# Substitutions in a minibinder against a DUF3168 protein

The target, a DUF3168 domain-containing protein from Bacillota: MTLKEIRDWLKPKVPGIGNAYIGRTDPAKEKSICVYGRASSPDTIAVGGLANTSTATKGISILVQWSKDPDAAEVKAKSIYDIFKGTHAVINGTECFFNMLNNEPVPVGINDKDIYEYVIDLNIVYKRG

The starting design, a 72-residue minibinder: SHYIYEALRAEGFTEDEISNALNFVEFMMEGGEPLSEADVELMVSQLAQNQGEEQRERIRRLVRRIAALLSQ

Here is the predicted structure of the unmutated complex.
């Protein structure tokens, strides 16, 4: 499962989105998200009893770079978080479960173009296909 | 599945705990196979990530209880 497949699945589910980036963002662009790879859970390493599951885990972070208005930024970050929370989906033909690592989006401050930013950390558990 | 929620709420699990775990167990059991011990431990490691032994045991009980209810 690739970051491109995840970004392409996510983009149409975010109302009002401008840009959906991978690995790098334009800090001046409002209404943007960026998908980053993140190290997966250490308990998914293939040794012993966990090694032979038919599932794999991919760690990702979603940067939400939405608005210069702090309230609009928070509301949008929560709505994007809720796309994932406690659900499963099919991404490019692969069945996935989303394991949220935080109970809500994490505020990470304001960028150098005055846009409020949030990070959503999750693990994607998917069927090896 | 409302009957599963009702039973688990009566055992003291929160709605969020039940919803997350139920979706995960359903995902793991889609092939119709019972959960292996490795499957249970994978789910506990994901659902109780960054949690202590008490919470991990609570989630293990929840996952096993859901799997039992879905197998009826």

The site lies mainly on target strands carrying Thr55, Glu95, Phe97, Asn99, Asn123, Val125 and Lys127, bordered by a loop containing Gly86. The binder faces it with its second and third helices. All structures and effects on binding described here come from computation, not experiment. Each variant is compared with the baseline, the best design up to that point, which stays in place unless a substitution is carried forward.

## The face of helix 2 and its neighbors

F27D+L42E is predicted to impair binding. In the baseline, binder Phe27 rests against target Glu95, Cys96, Phe97, Val125, Tyr126 and Lys127, while Leu42 on helix 3 only grazes Thr44 and Thr55. The variant has no reliable bound structure. Replacing a broadly packed ring with a small carboxylate is a plausible cause, but the two effects cannot be separated.

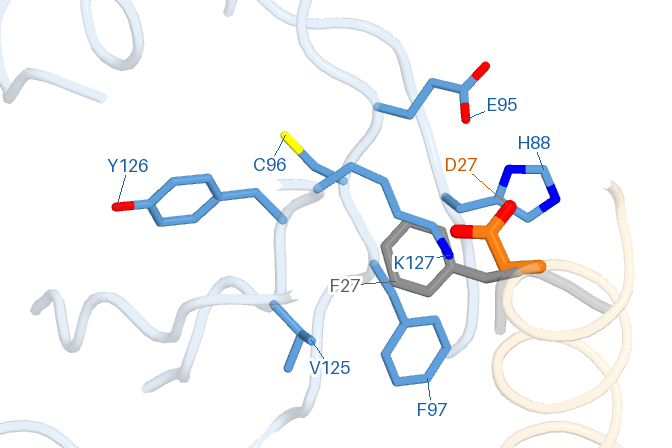
F27D near target Glu95, Phe97, Val125 and Lys127, with the variant overlaid on the earlier pose; the old side chain is gray, the new one orange and target residues blue. In every panel, a dashed line is a polar contact in that particular model; some don't hold up in repeat predictions, and the text doesn't count them.

F24E+A38E also gives a predicted loss. Binder Phe24 covers target Phe97 and Val125, and Ala38 lies against target Leu50. Both substitutions bring charge to nonpolar contacts, and either could explain why the complex can no longer be modelled with confidence.

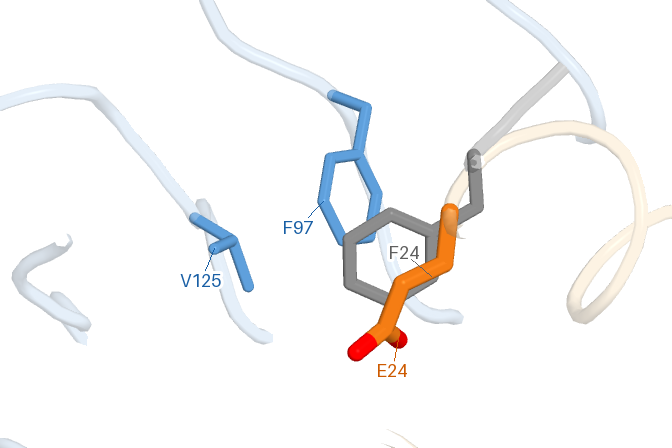
F24E beside target Phe97 and Val125.

With F24D alone, predicted binding is weaker. The binding mode again becomes uncertain, this time through a single change. Target Phe97 and Val125 probably need a hydrophobic partner, since a carboxylate placed against them would give up water without gaining hydrogen bonds.

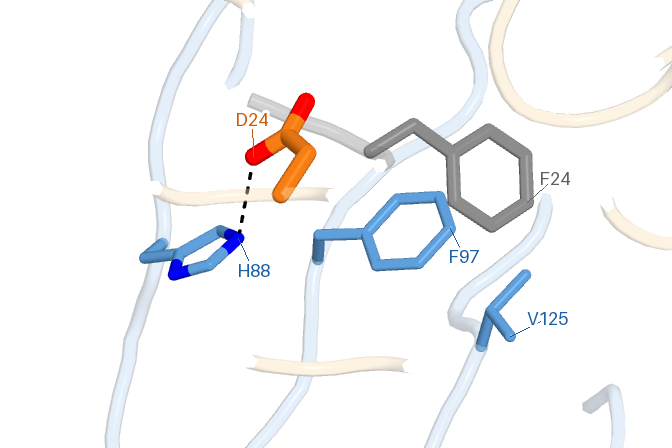
F24D with target His88, Phe97 and Val125.

N23S leaves predicted binding essentially unchanged and is not kept. Binder Asn23 hydrogen-bonds to the backbone of target Gly86 and also packs against that residue. The shorter serine retains the bond alone, suggesting that the extra packing contributes little.

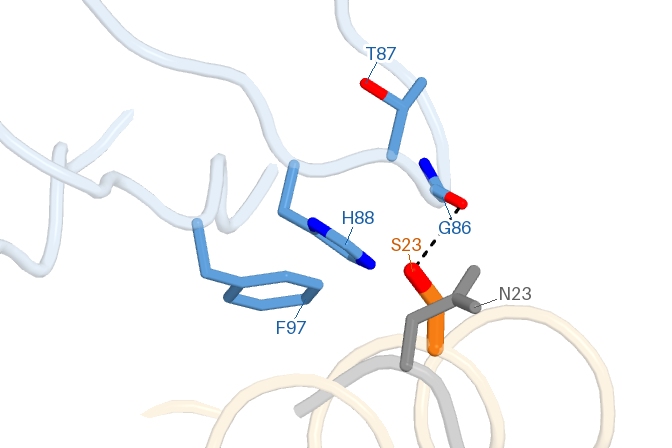
N23S beside target Gly86, Thr87, His88 and Phe97.

F27D+L42R is computed to be unfavorable. Binder position 42 now carries a positive charge, yet no dependable pose emerges, just as with glutamate. The shared removal of Phe27 is the simplest explanation, although position 42 might tolerate neither charge.

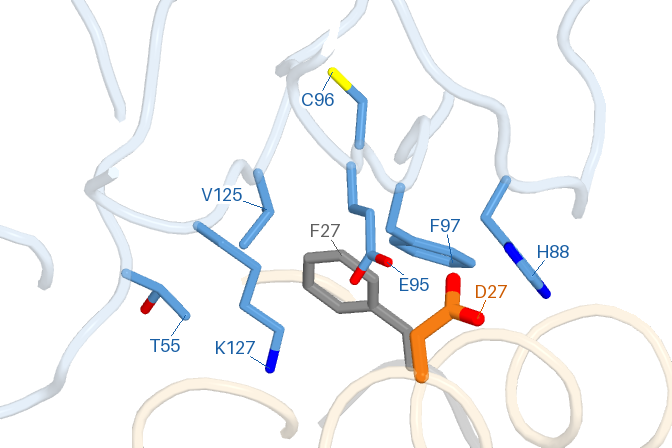
F27D near target Thr55, Phe97 and Val125, with the variant overlaid on the earlier pose.

D16R+M28K is predicted to weaken binding. Binder Asp16 has no persistent target contact in the baseline, whereas Met28 packs against target Thr55. The variant cannot be placed confidently. Lysine may be a poor replacement for an uncharged packing residue, but the charge reversal at position 16 could also contribute.

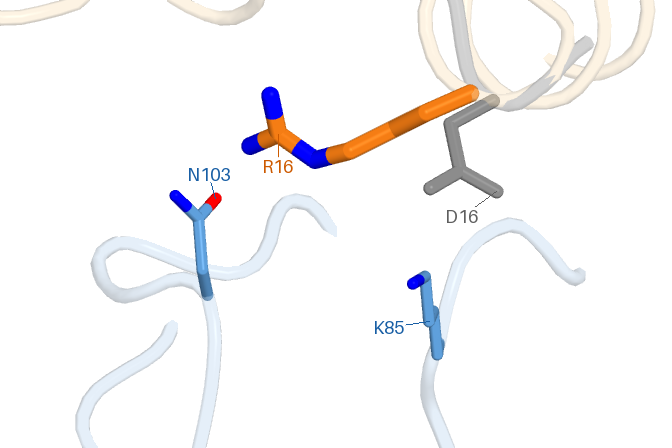
D16R with target Lys85 and Asn103, the variant overlaid on the earlier pose.

## Around the rim of the site

L47H brings a predicted loss. Binder Leu47, on helix 3, only brushes target Asn99, yet with histidine the bound arrangement becomes uncertain. So marginal a contact does not explain the result; leucine may instead help support the binder's own fold.

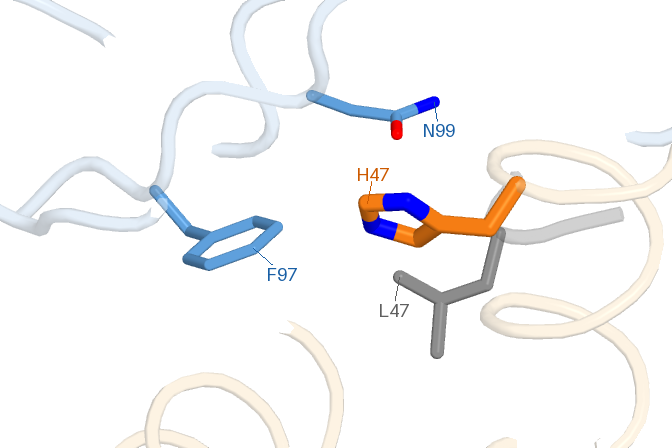
L47H near target Phe97 and Asn99, with the variant overlaid on the earlier pose.

E30S is predicted to improve binding. Binder Glu30 sits close to target Glu95, bringing like charges together. Serine removes that pairing and hydrogen-bonds to both Glu95 and target Lys127. A hydroxyl can donate and accept hydrogen bonds, which probably suits a spot between an acid and a base. E30S is carried into the baseline.

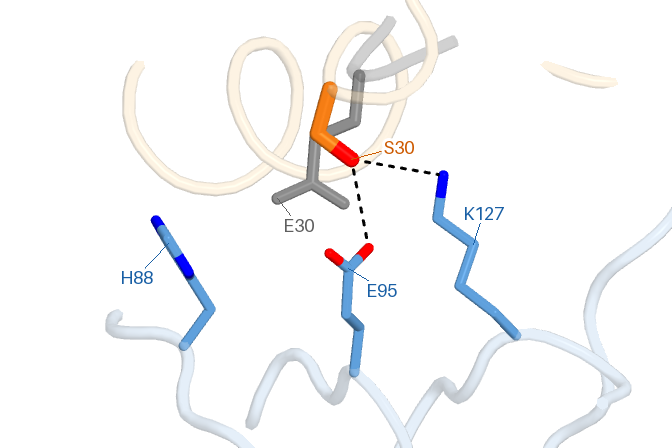
E30S with target His88, Glu95 and Lys127.

## Helix 2 at the target strands and Gly86 loop

For F27W, predicted binding is weaker. Tryptophan packs against the same target residues as binder Phe27, including His88 in this baseline, but the backbone hydrogen bond to Lys127 disappears. Binder Ser30 also loses its bond to target Glu95, and Asn23 its packing on Gly86. The larger ring may nudge the helix out of position.

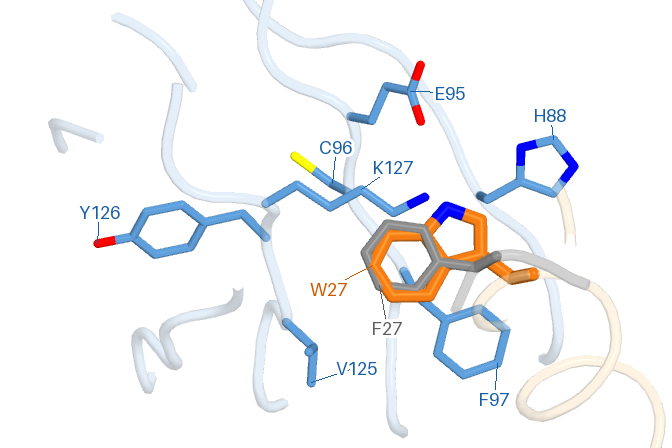
F27W among target His88, Glu95, Phe97, Val125 and Lys127.

N23H is computed to be unfavorable. Like asparagine, histidine packs on target Gly86 and hydrogen-bonds to its backbone, so the contacts offer no clear explanation. Since serine is tolerated here, the bulkier ring may simply fit less comfortably against the loop.

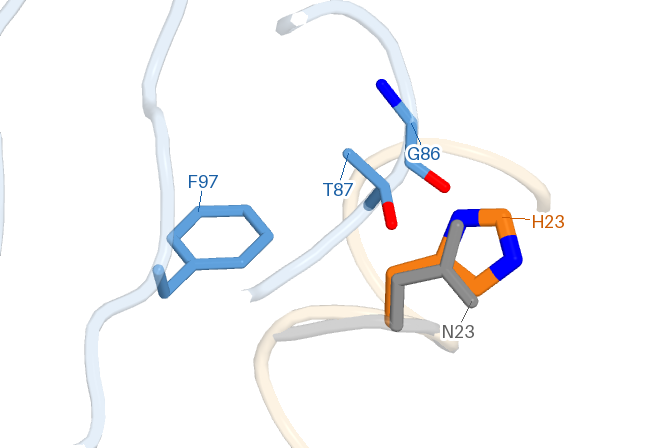
N23H beside target Gly86, Thr87 and Phe97.

N20V yields a predicted gain. Binder Asn20 makes only glancing contact with target Gly86 and Phe97, whereas valine packs against Gly86, whose lack of a side chain permits close approach. Binder Phe27 now reaches target Thr55, and the Met28 backbone bonds to target Lys127, although binder Gln49 loses its bond to Asn123. The compact nonpolar group appears to seat helix 2 better, and Val20 joins Ser30 in the baseline.

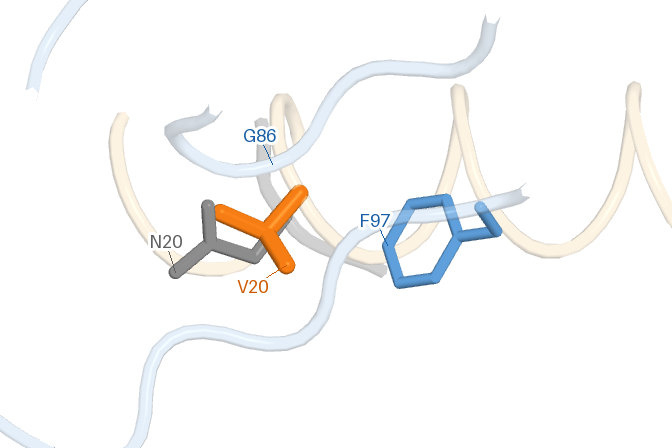
N20V with target Gly86 and Phe97.

## Helix 3 and the surrounding positions

E41Q has no appreciable effect on predicted binding and is not adopted. Neither glutamate nor glutamine at this helix 3 position makes lasting contact with the target, so the charge seems to matter little.

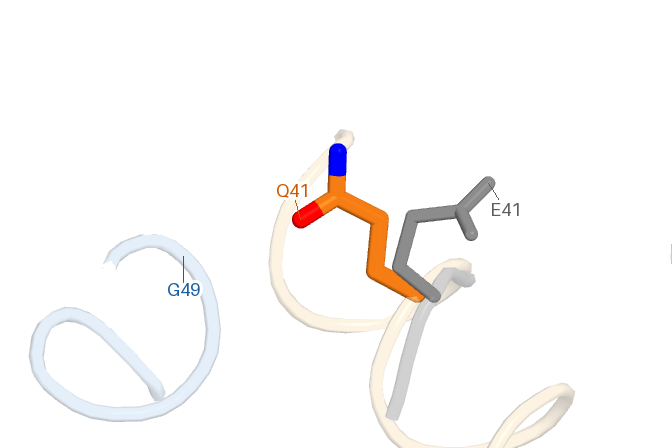
E41Q with target Gly49.

Q46D is predicted to impair binding severely. Binder Gln46 hydrogen-bonds to target Asn99 and Asn123, bonds to Asn99 through its backbone as well, and packs on Val125. With aspartate, no convincing complex is obtained. Shorter and charged, with no side-chain hydrogen-bond donor, it probably cannot reproduce the pairing between these amides.

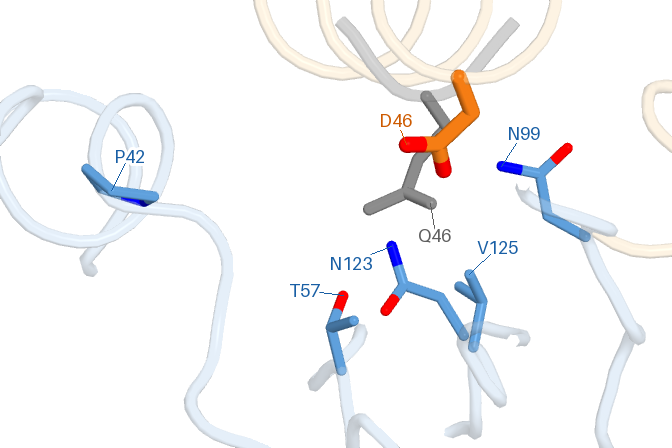
Q46D among target Pro42, Thr57, Asn99, Asn123 and Val125.

N23S+L42V is computed to be favorable. Binder Ser23 keeps the bond to the target Gly86 backbone while giving up packing on Gly86 and Thr87. Val42 exchanges leucine's light contacts with target Thr55, Thr57 and Val125 for packing on Thr53, and binder Ser30 regains a bond to Lys127 that had lapsed. The earlier neutrality of N23S hints that valine matters, but that comparison used a different baseline and L42V is not tested alone. Both substitutions are carried forward.

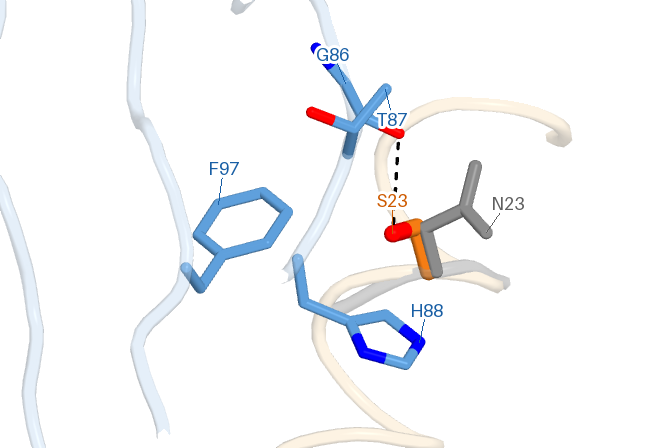
N23S near target Gly86, Thr87, His88 and Phe97.

E26L+M28E produces a large predicted loss. On helix 2, binder Glu26 only skims target His88, while Met28 packs on Thr55 and bonds through its backbone to Lys127. The variant has no trustworthy pose. Together with the Lys28 variant, this suggests that charge is unwelcome at position 28, though both results involve a second substitution.

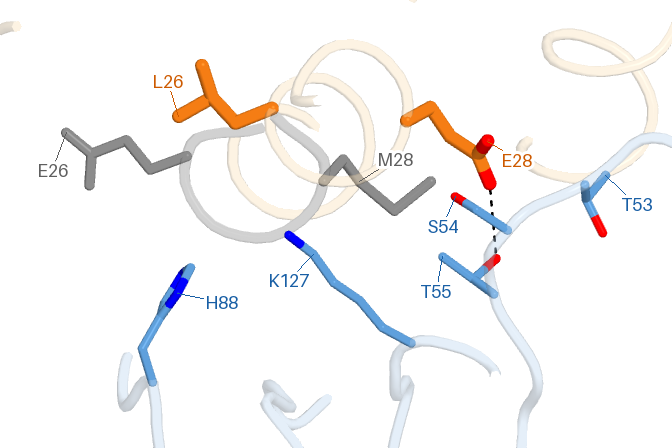
E26L and M28E with target Thr53, Ser54, Thr55, His88 and Lys127.

With L47Y, predicted binding is much weaker. Tyrosine, like binder Leu47, makes only slight contact with target Asn99, so the interface contacts do not account for the drop. Both histidine and tyrosine are ring-shaped and more polar than leucine, and may disturb packing within the binder.

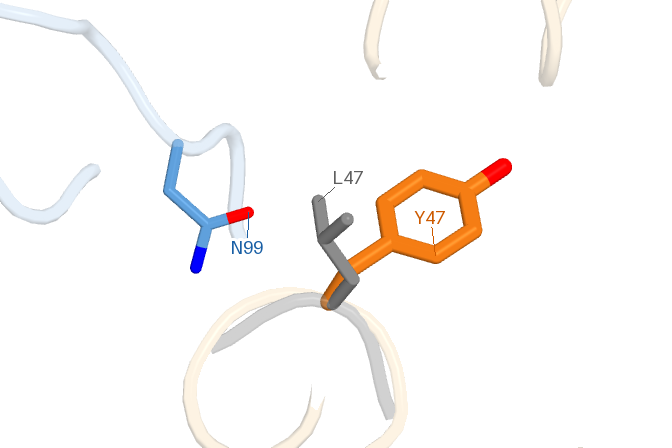
L47Y beside target Asn99.

A38G+Q46V is computed to be strongly unfavorable. Binder Ala38 lightly touches target Gly49 and Thr53, and glycine may loosen its helix. Valine cannot make the side-chain hydrogen bonds of Gln46 to target Asn99 and Asn123. No reliable binding mode remains. Q46D points toward the missing glutamine as a cause, but glycine may share responsibility.

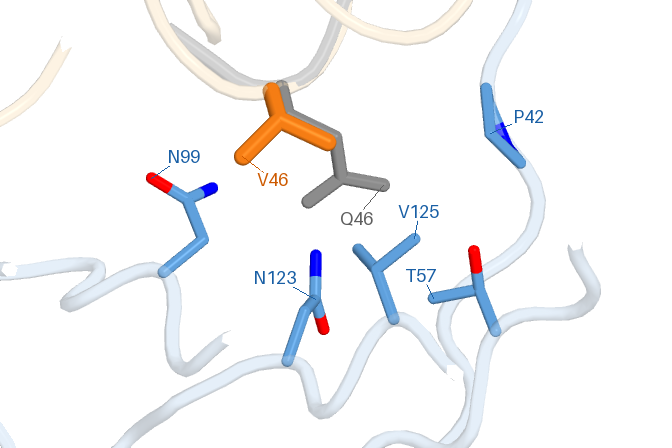
Q46V near target Asn99, Asn123 and Val125, with the variant overlaid on the earlier pose.

E33K leaves predicted binding about the same and is not retained. Binder Glu33, in the loop between helices 2 and 3, has no stable target contact, and lysine merely grazes target Ser54. This peripheral position appears to accept either charge.

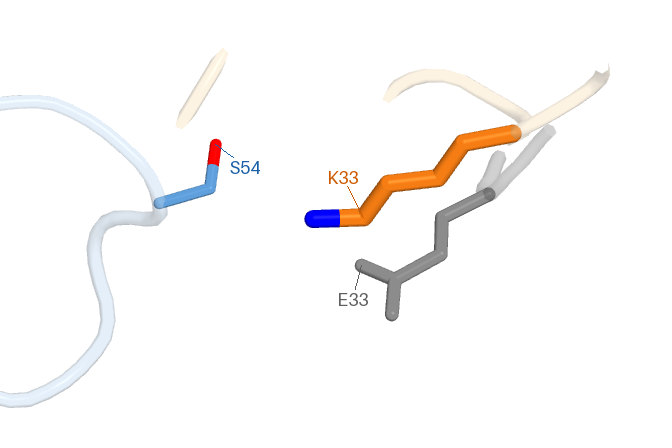
E33K beside target Ser54.

## The resulting interface

The best design overall carries N20V+N23S+E30S+L42V: SHYIYEALRAEGFTEDEISVALSFVEFMMSGGEPLSEADVEVMVSQLAQNQGEEQRERIRRLVRRIAALLSQ

Its predicted binding is far stronger than that of the starting design, and its interface is modelled with confidence. The model also shows a salt bridge between binder Asp16 and target Lys85.

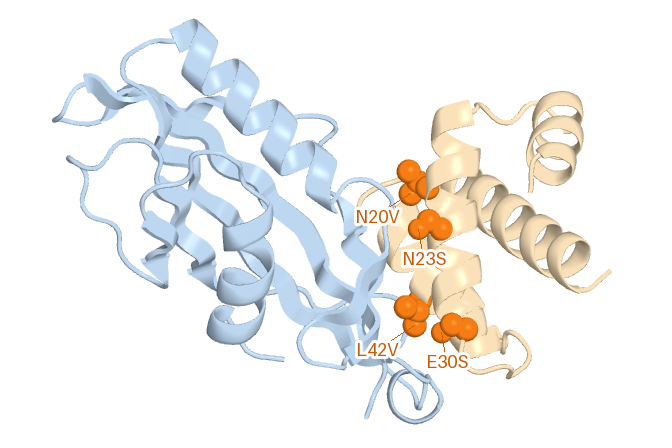
The final complex, with the target pale blue, the binder pale orange and side chains that differ from the start shown as orange spheres.

The predictions favor an interface carried by binder Phe24, Phe27 and Gln46. The two phenylalanines cover target Phe97 and Val125, with Phe27 spanning the surrounding strands and Met28 adding uncharged packing on Thr55. Gln46 supplies a long, neutral amide for target Asn99 and Asn123.

Around this core, the models prefer compact side chains: serine at binder position 30 between target Glu95 and Lys127, valine at 20 against Gly86, and serine or asparagine at 23 for the Gly86 backbone. Valine at 42 packs on target Thr53, although its benefit is seen only alongside Ser23. Positions 33 and 41 tolerate the charge changes tried.

The predictions argue against an acid at binder position 24 or 46, or facing target Glu95 from position 30, and against tryptophan at 27 or histidine at 23. Paired substitutions also caution, less conclusively, against charge at 27 and 28. Leu47 is best retained even though it scarcely meets the target, because both ring replacements weaken predicted binding.